A surface built mostly from helices, with aromatic and aliphatic side chains set among polar and charged ones, poses a double problem: a binder must cover the oily patches while offering partners to the polar groups it takes out of water. Here the surface belongs to a COX assembly mitochondrial protein from Chlamydomonadales, and the binder is a nanobody.

Target: MAATATDTVASGLVRSGAEAVEDSHVSPHARNKIVLKLSRIGEERCKSFIEDFNLCCKGRSFGQIFCKGKYNASQECIHRYMNEANFELVARRWISAGRPRKPDWGELLAGVQEEGDRLGRGAAERAGAAKS

Starting nanobody: QVQLVESGGGSVQPGGSLRLSCVVSGYSFLLRSVGWFRQVPGKGLEWVSGIDTLEGSTYYADSVKGRFTISQDNAKNTVYLQMNSLKPEDTAMYYCAADRIFVPGFPLAEYWGKGTQVTVSS

Co-folded model of the target and the binder:
Amino acid sequence: MAATATDTVASGLVRSGAEAVEDSHVSPHARNKIVLKLSRIGEERCKSFIEDFNLCCKGRSFGQIFCKGKYNASQECIHRYMNEANFELVARRWISAGRPRKPDWGELLAGVQEEGDRLGRGAAERAGAAKS
Amino acid sequence: QVQLVESGGGSVQPGGSLRLSCVVSGYSFLLRSVGWFRQVPGKGLEWVSGIDTLEGSTYYADSVKGRFTISQDNAKNTVYLQMNSLKPEDTAMYYCAADRIFVPGFPLAEYWGKGTQVTVSS
Repeated sequence: MAATATDTVASGLVRSGAEAVEDSHVSPHARNKIVLKLSRIGEERCKSFIEDFNLCCKGRSFGQIFCKGKYNASQECIHRYMNEANFELVARRWISAGRPRKPDWGELLAGVQEEGDRLGRGAAERAGAAKS
Repeated sequence: QVQLVESGGGSVQPGGSLRLSCVVSGYSFLLRSVGWFRQVPGKGLEWVSGIDTLEGSTYYADSVKGRFTISQDNAKNTVYLQMNSLKPEDTAMYYCAADRIFVPGFPLAEYWGKGTQVTVSS
């Protein structure tokens, strides 16, 4: 039951948040487009982390053991952009714009990259301070 | 919580076919990729095939290209691996895996199933 019946990712992302009565429905098509846009930002901004992980694992049968730190760094970077808060933000903006079929993605995505970059600078500062 | 459940494994003779299924359940809206890995006893995990769940692009390891086909049915939240012309060296535990990023040949993933055994022998 919980497997597919409660998997509301495609149709009910906003409803899975405690059965809210708000009109916040996001169609599967809109969900896919929003996730794709966030993914593209994440992949672009996290390119060096993803490449570092790929290079570490190249030619290694046991790459997952030796390269887990680089994988974790790439995931930490990706999660700064591809996360639930950003999805909800962009989805709310899309709904507020009248659920347009051809939205202005620049307006919908405004601030997403900048906030992720800010979180990344904060993480780098903490890591640098720990190394002293 | 994302869960991946594989099925469709079994025993077949060389040249035979099997279709593996991976049902994705739970809170999976941020997943970008689903793929198949396999593990032969005494060896590490080998990436087999992957699909970009949003753009639909499919990718294969050279060892299975032309024999295996990955596909998806979003209505059922299911990814399939059709395995044709099976060889004894395809014998392995097959795992479904999923991630927020898609990099073909990626040896790690954020979510993993428990696996389904495929055995190819006479």

All structures are predicted, and each outcome comes from a computed assessment of their interfaces rather than from measurement. Numbering runs sequentially along each chain, without an antibody scheme. Each design modifies the running best, initially the starting nanobody.

## Design 1: S28N, R32H, A109K

In the binder's CDR1 loop, S28 has no steady contact, while R32 hydrogen-bonds to target S39 and forms a salt bridge with target E43. A109, in CDR3, grazes target Y71. With all three mutated, the design ranks lower, and no reliable pose emerges. Histidine is shorter than arginine and mostly neutral, so a lost salt bridge is one plausible cause.

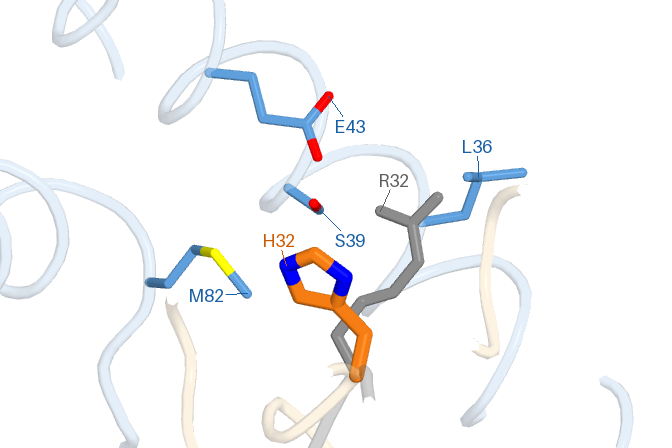
R32H near target S39 and E43, with the old side chain gray, the new one orange and target residues blue. Here and below, any dashes link polar atoms that lie close in one sampled model; the text follows the consensus of the predictions, so the two can differ.

## Design 2: V103I, L108F

In CDR3, V103 only brushes target I50 and N54, and L108 rests against target F53, Q64 and Y71. This pair of mutations is predicted to bind far better and becomes the running best.

I103 now packs against target I50 and F53, while F108 meets target F53, C67, K68 and Y71. Larger nonpolar side chains probably fill this aromatic patch more completely, though neither mutation can take the credit alone.

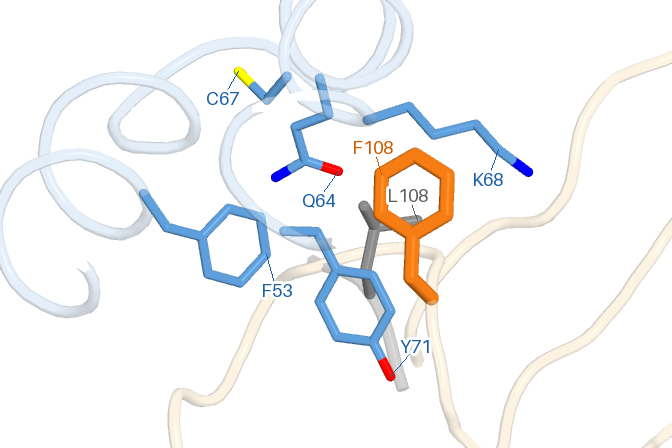
L108F among target F53, Q64, C67, K68 and Y71.

## Design 3: E110Q

Binder E110, in CDR3, hydrogen-bonds to target H79 and, through its backbone, to target Y71. Exchanging its carboxylate for an amide ranks far lower.

Q110 keeps the backbone bond but loses H79, and binder R100 loses its packing against H79 and its bond to the target M82 backbone. Since the size hardly changes, the negative charge likely helps organize this polar network.

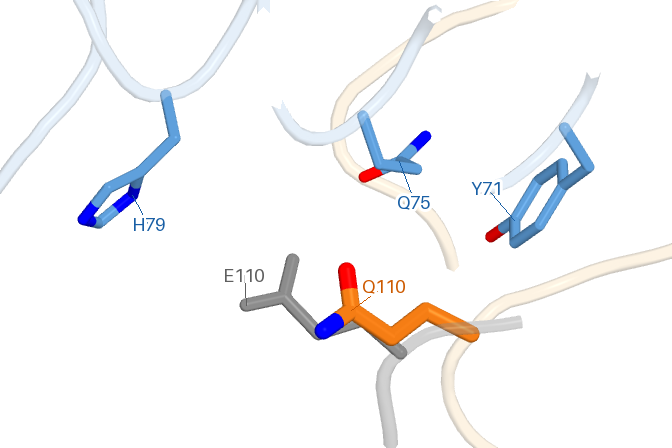
E110Q beside target Y71, Q75 and H79.

## Design 4: Y27S, R100D, F108L

Y27, in CDR1, has no steady partner. R100 bonds to target H79 and the M82 backbone, and F108 lies against target F53 and Y71. Predicted binding is far worse, and the placement is uncertain. Reversing the charge at 100 and removing the ring at 108 may weaken separate CDR3 anchors.

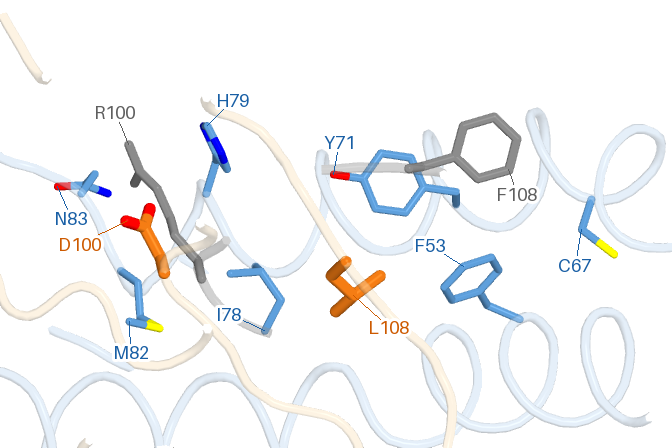
F108L and R100D, laid onto the earlier pose, near target F53, Y71, H79 and M82.

## Design 5: L30M, E110S

L30, in CDR1, touches target N83 and E84, while E110 bonds to target Y71 and H79. The design ranks far lower and cannot be placed reliably. Serine, like glutamine, lacks the carboxylate, which could account for the drop without any harm from methionine.

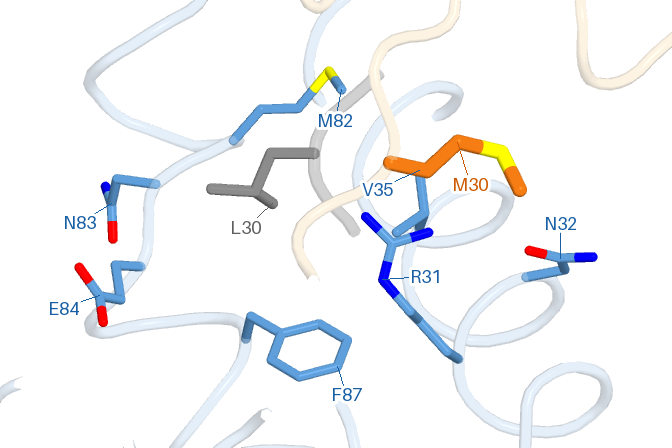
L30M near target V35, M82, N83, E84 and F87.

## Design 6: T53V

T53, in CDR2, makes no steady target contact, and valine replaces its hydroxyl with a methyl group. The mutation is predicted to stabilize the complex and is carried forward.

V53 also stays off the target. Elsewhere, binder N77 gains a hydrogen bond to target R31, binder F106 reaches target Q64, and binder L30 replaces F29 against target F87. The benefit may be indirect, through loop shape.

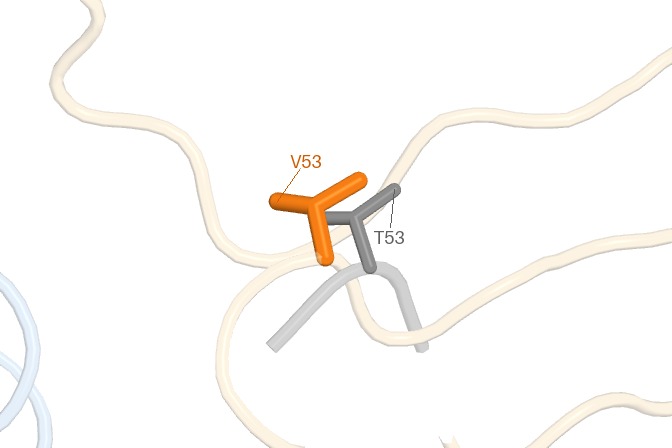
T53V, with no target residue close enough to draw.

## Design 7: L30M, I101H, I103V

L30 contacts target N83, E84 and F87. In CDR3, I101 nestles among target I50, F53, Y71 and I78, and I103 touches target F53 and N54. Together the mutations rank far lower.

M30 still packs nearby, but H101 trades the hydrophobic cluster for a hydrogen bond to target Q75, and V103 retains only F53. The new bond probably cannot repay the lost nonpolar packing.

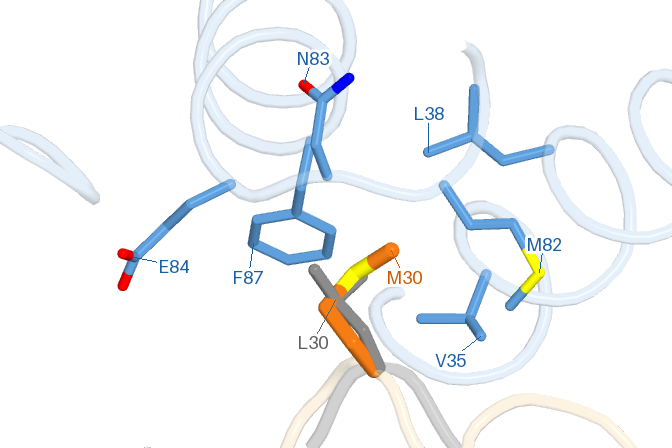
L30M beside target L38, M82, N83 and F87.

## Design 8: R100L, A109Y

R100 both packs against and hydrogen-bonds to target H79 and M82, whereas A109 skims target Y71. These mutations are predicted to destabilize the complex greatly.

The pose shifts, and Y109 adds no real contact. L100 preserves the packing but not the hydrogen bonds, suggesting that arginine's polar head matters as well as its hydrocarbon stem.

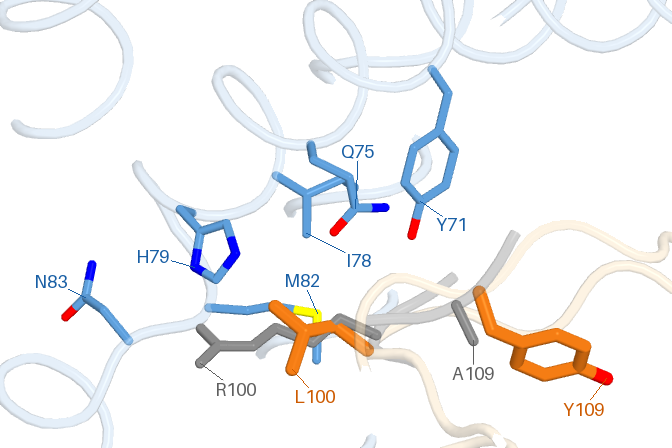
R100L and A109Y near target Y71, H79 and M82.

## Design 9: G26L

G26, in CDR1, has no lasting contact with the target. Leucine ranks about the same and is not kept. It finds no partner either, which may explain the tolerance, although binder N77 loses its bond to target R31.

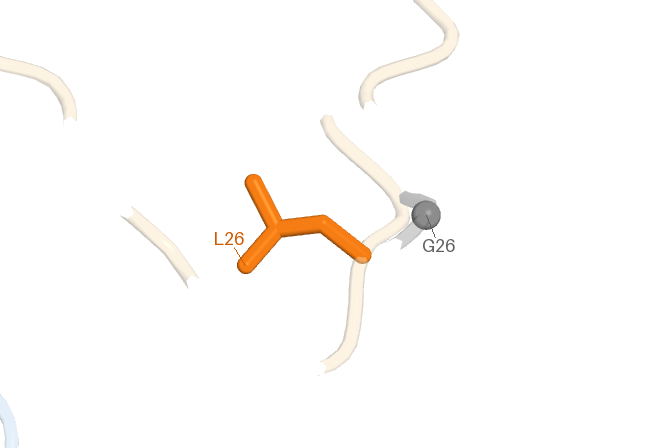
G26L, with no target residue near enough to show.

## Design 10: S28M, D99L, A109V

D99, in CDR3, hydrogen-bonds to target Y71 and Q75. S28 and A109 lightly touch target R31 and Y71, respectively. The design is predicted to bind far worse.

L99 still leans on Y71 but forms neither bond. The pose shifts and CDR1 sheds contacts, although V109 gains a backbone bond to target Q64. Aspartate's bonds may help hold the binder in register.

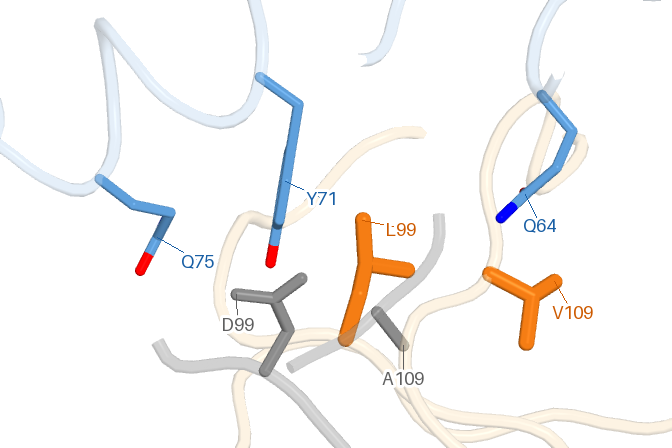
D99L and A109V with target Q64, Y71 and Q75.

## Design 11: Y27L, L30V, R32I

Y27 grazes target E84, L30 meets target N83, E84 and F87, and R32 pairs with target S39 and E43. This rewritten CDR1 ranks far lower, with no dependable pose. Isoleucine cannot form a salt bridge, and the shorter valine may compound that loss.

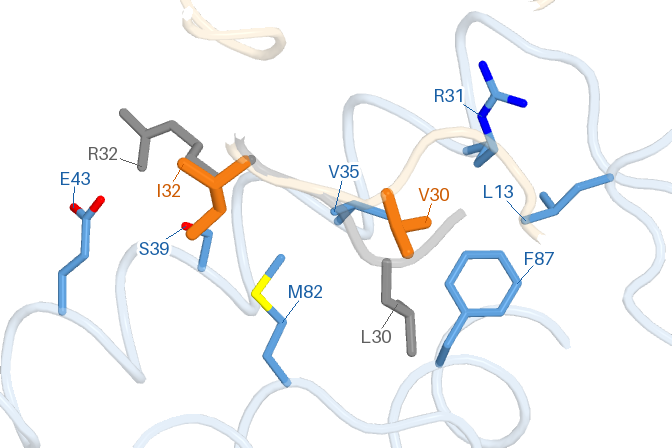
L30V and R32I, laid onto the earlier pose, near target V35, S39, E43 and F87.

## Design 12: Y27R, L31Y, R32K

Y27 brushes target E84, L31 brushes target V35 and M82, and R32 engages target S39 and E43. The combination ranks higher and becomes the running best.

K32 gives up S39 but keeps the salt bridge and packs against E43. R27 has no steady contact, Y31 remains peripheral, and binder S28 gains a hydrogen bond to target E84. Retaining the positive charge probably preserves the anchor, but the gain cannot be assigned to one mutation.

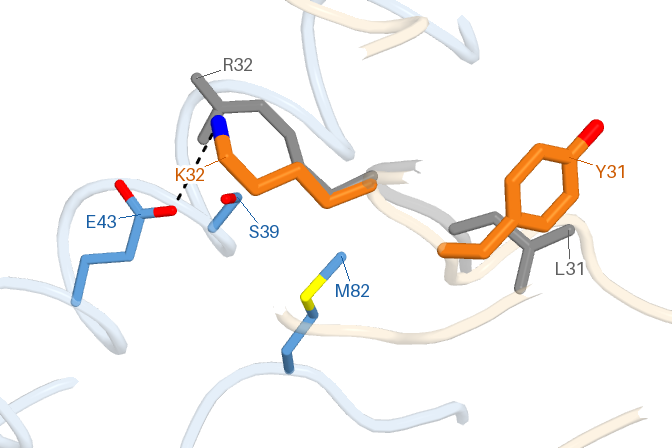
R32K and L31Y near target S39, E43 and M82.

## Design 13: F106Y

F106, in CDR3, lies against target C57 and Q64. Adding a hydroxyl leaves predicted binding essentially unchanged, so phenylalanine stays. Y106 has the same partners, suggesting that the shared ring does the work.

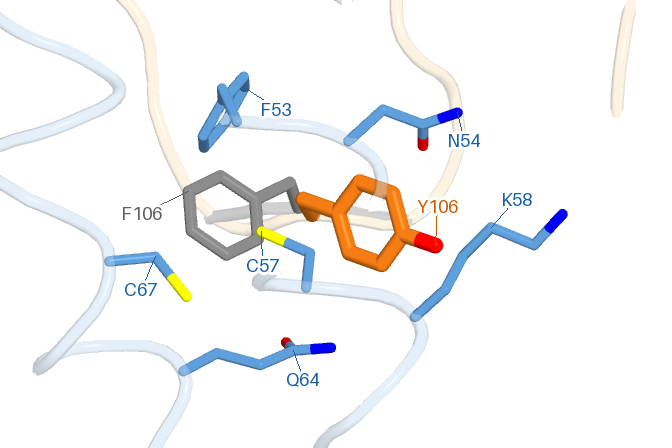
F106Y near target F53, C57 and Q64.

## Design 14: L30V, I101R, I103P

L30 touches target V35, N83 and E84, while I101 and I103 cover the patch around target F53. The result ranks far lower, and its pose is unresolved. Arginine would bring charge into a nonpolar cluster and proline could distort CDR3, so several causes are plausible.

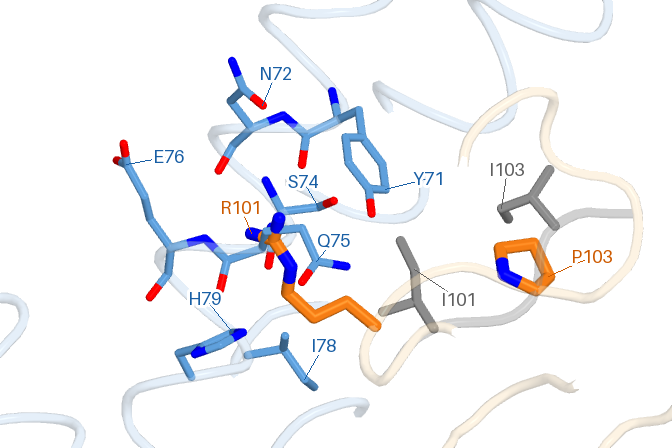
I101R and I103P, laid onto the earlier pose, near target Y71, Q75 and I78.

## Design 15: F29W, Y31M

In CDR1, F29 rests on target R31, and binder Y31 just reaches target V35 and M82. The ranking holds about level, and the running best stands. W29 keeps the R31 contact and M31 stays marginal, so both positions appear to accept other bulky side chains.

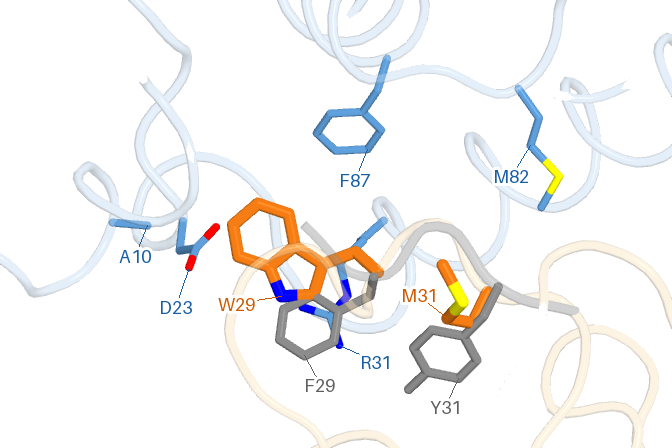
F29W and Y31M near target R31, M82 and F87.

## Design 16: K32N, I103L

K32 forms the salt bridge to target E43, and I103 contacts target F53 and N54. The pair is predicted to destabilize the complex strongly.

N32 merely grazes target S39, and binder S28 loses its bond to target E84. L103 still packs, against target F53 and Y71, making the lost charge the likelier cause.

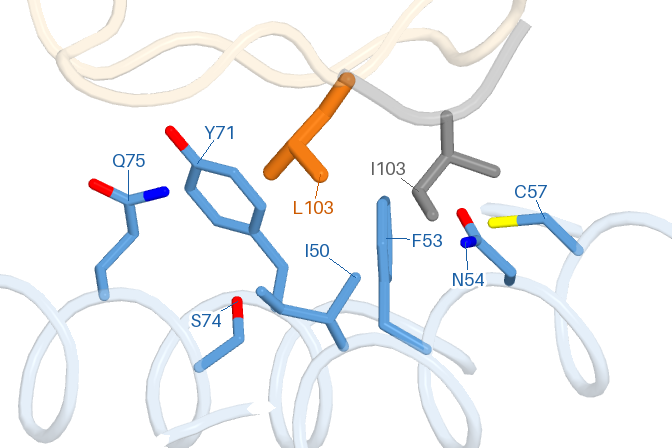
I103L among target I50, F53, N54 and Y71.

## What the predictions favor

The overall best is design 12, which carries Y27R, L31Y, R32K, T53V, V103I and L108F and ranks far higher than the start.

Final nanobody: QVQLVESGGGSVQPGGSLRLSCVVSGRSFLYKSVGWFRQVPGKGLEWVSGIDVLEGSTYYADSVKGRFTISQDNAKNTVYLQMNSLKPEDTAMYYCAADRIFIPGFPFAEYWGKGTQVTVSS

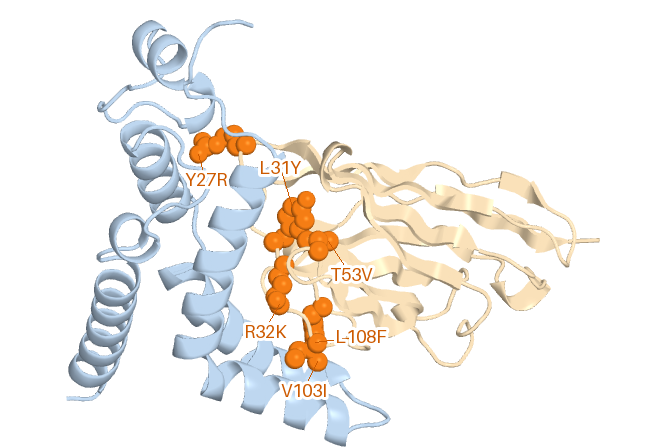
The final complex, with the target pale blue, the binder pale orange and side chains that differ from the start as orange spheres.

The predictions favor a nonpolar CDR3 surface over target I50, F53, Y71 and I78, supplied by I101, I103 and F108, with an aromatic ring alongside at 106. They also favor polar partners around it: binder D99 for target Y71 and Q75, R100 for target H79 and the M82 backbone, and E110 for target H79. Of these three, only E110 is tested alone.

In CDR1, the preference is for lysine or arginine at 32, facing target E43, with L30 packed near target N83 and E84. Binder positions 26, 29 and 31 look more permissive, and valine is favored over threonine at 53. The changes to avoid are neutralizing 32 or 110, stripping the hydrogen-bonding groups from 99 or 100, and putting polar or smaller side chains against the hydrophobic patch.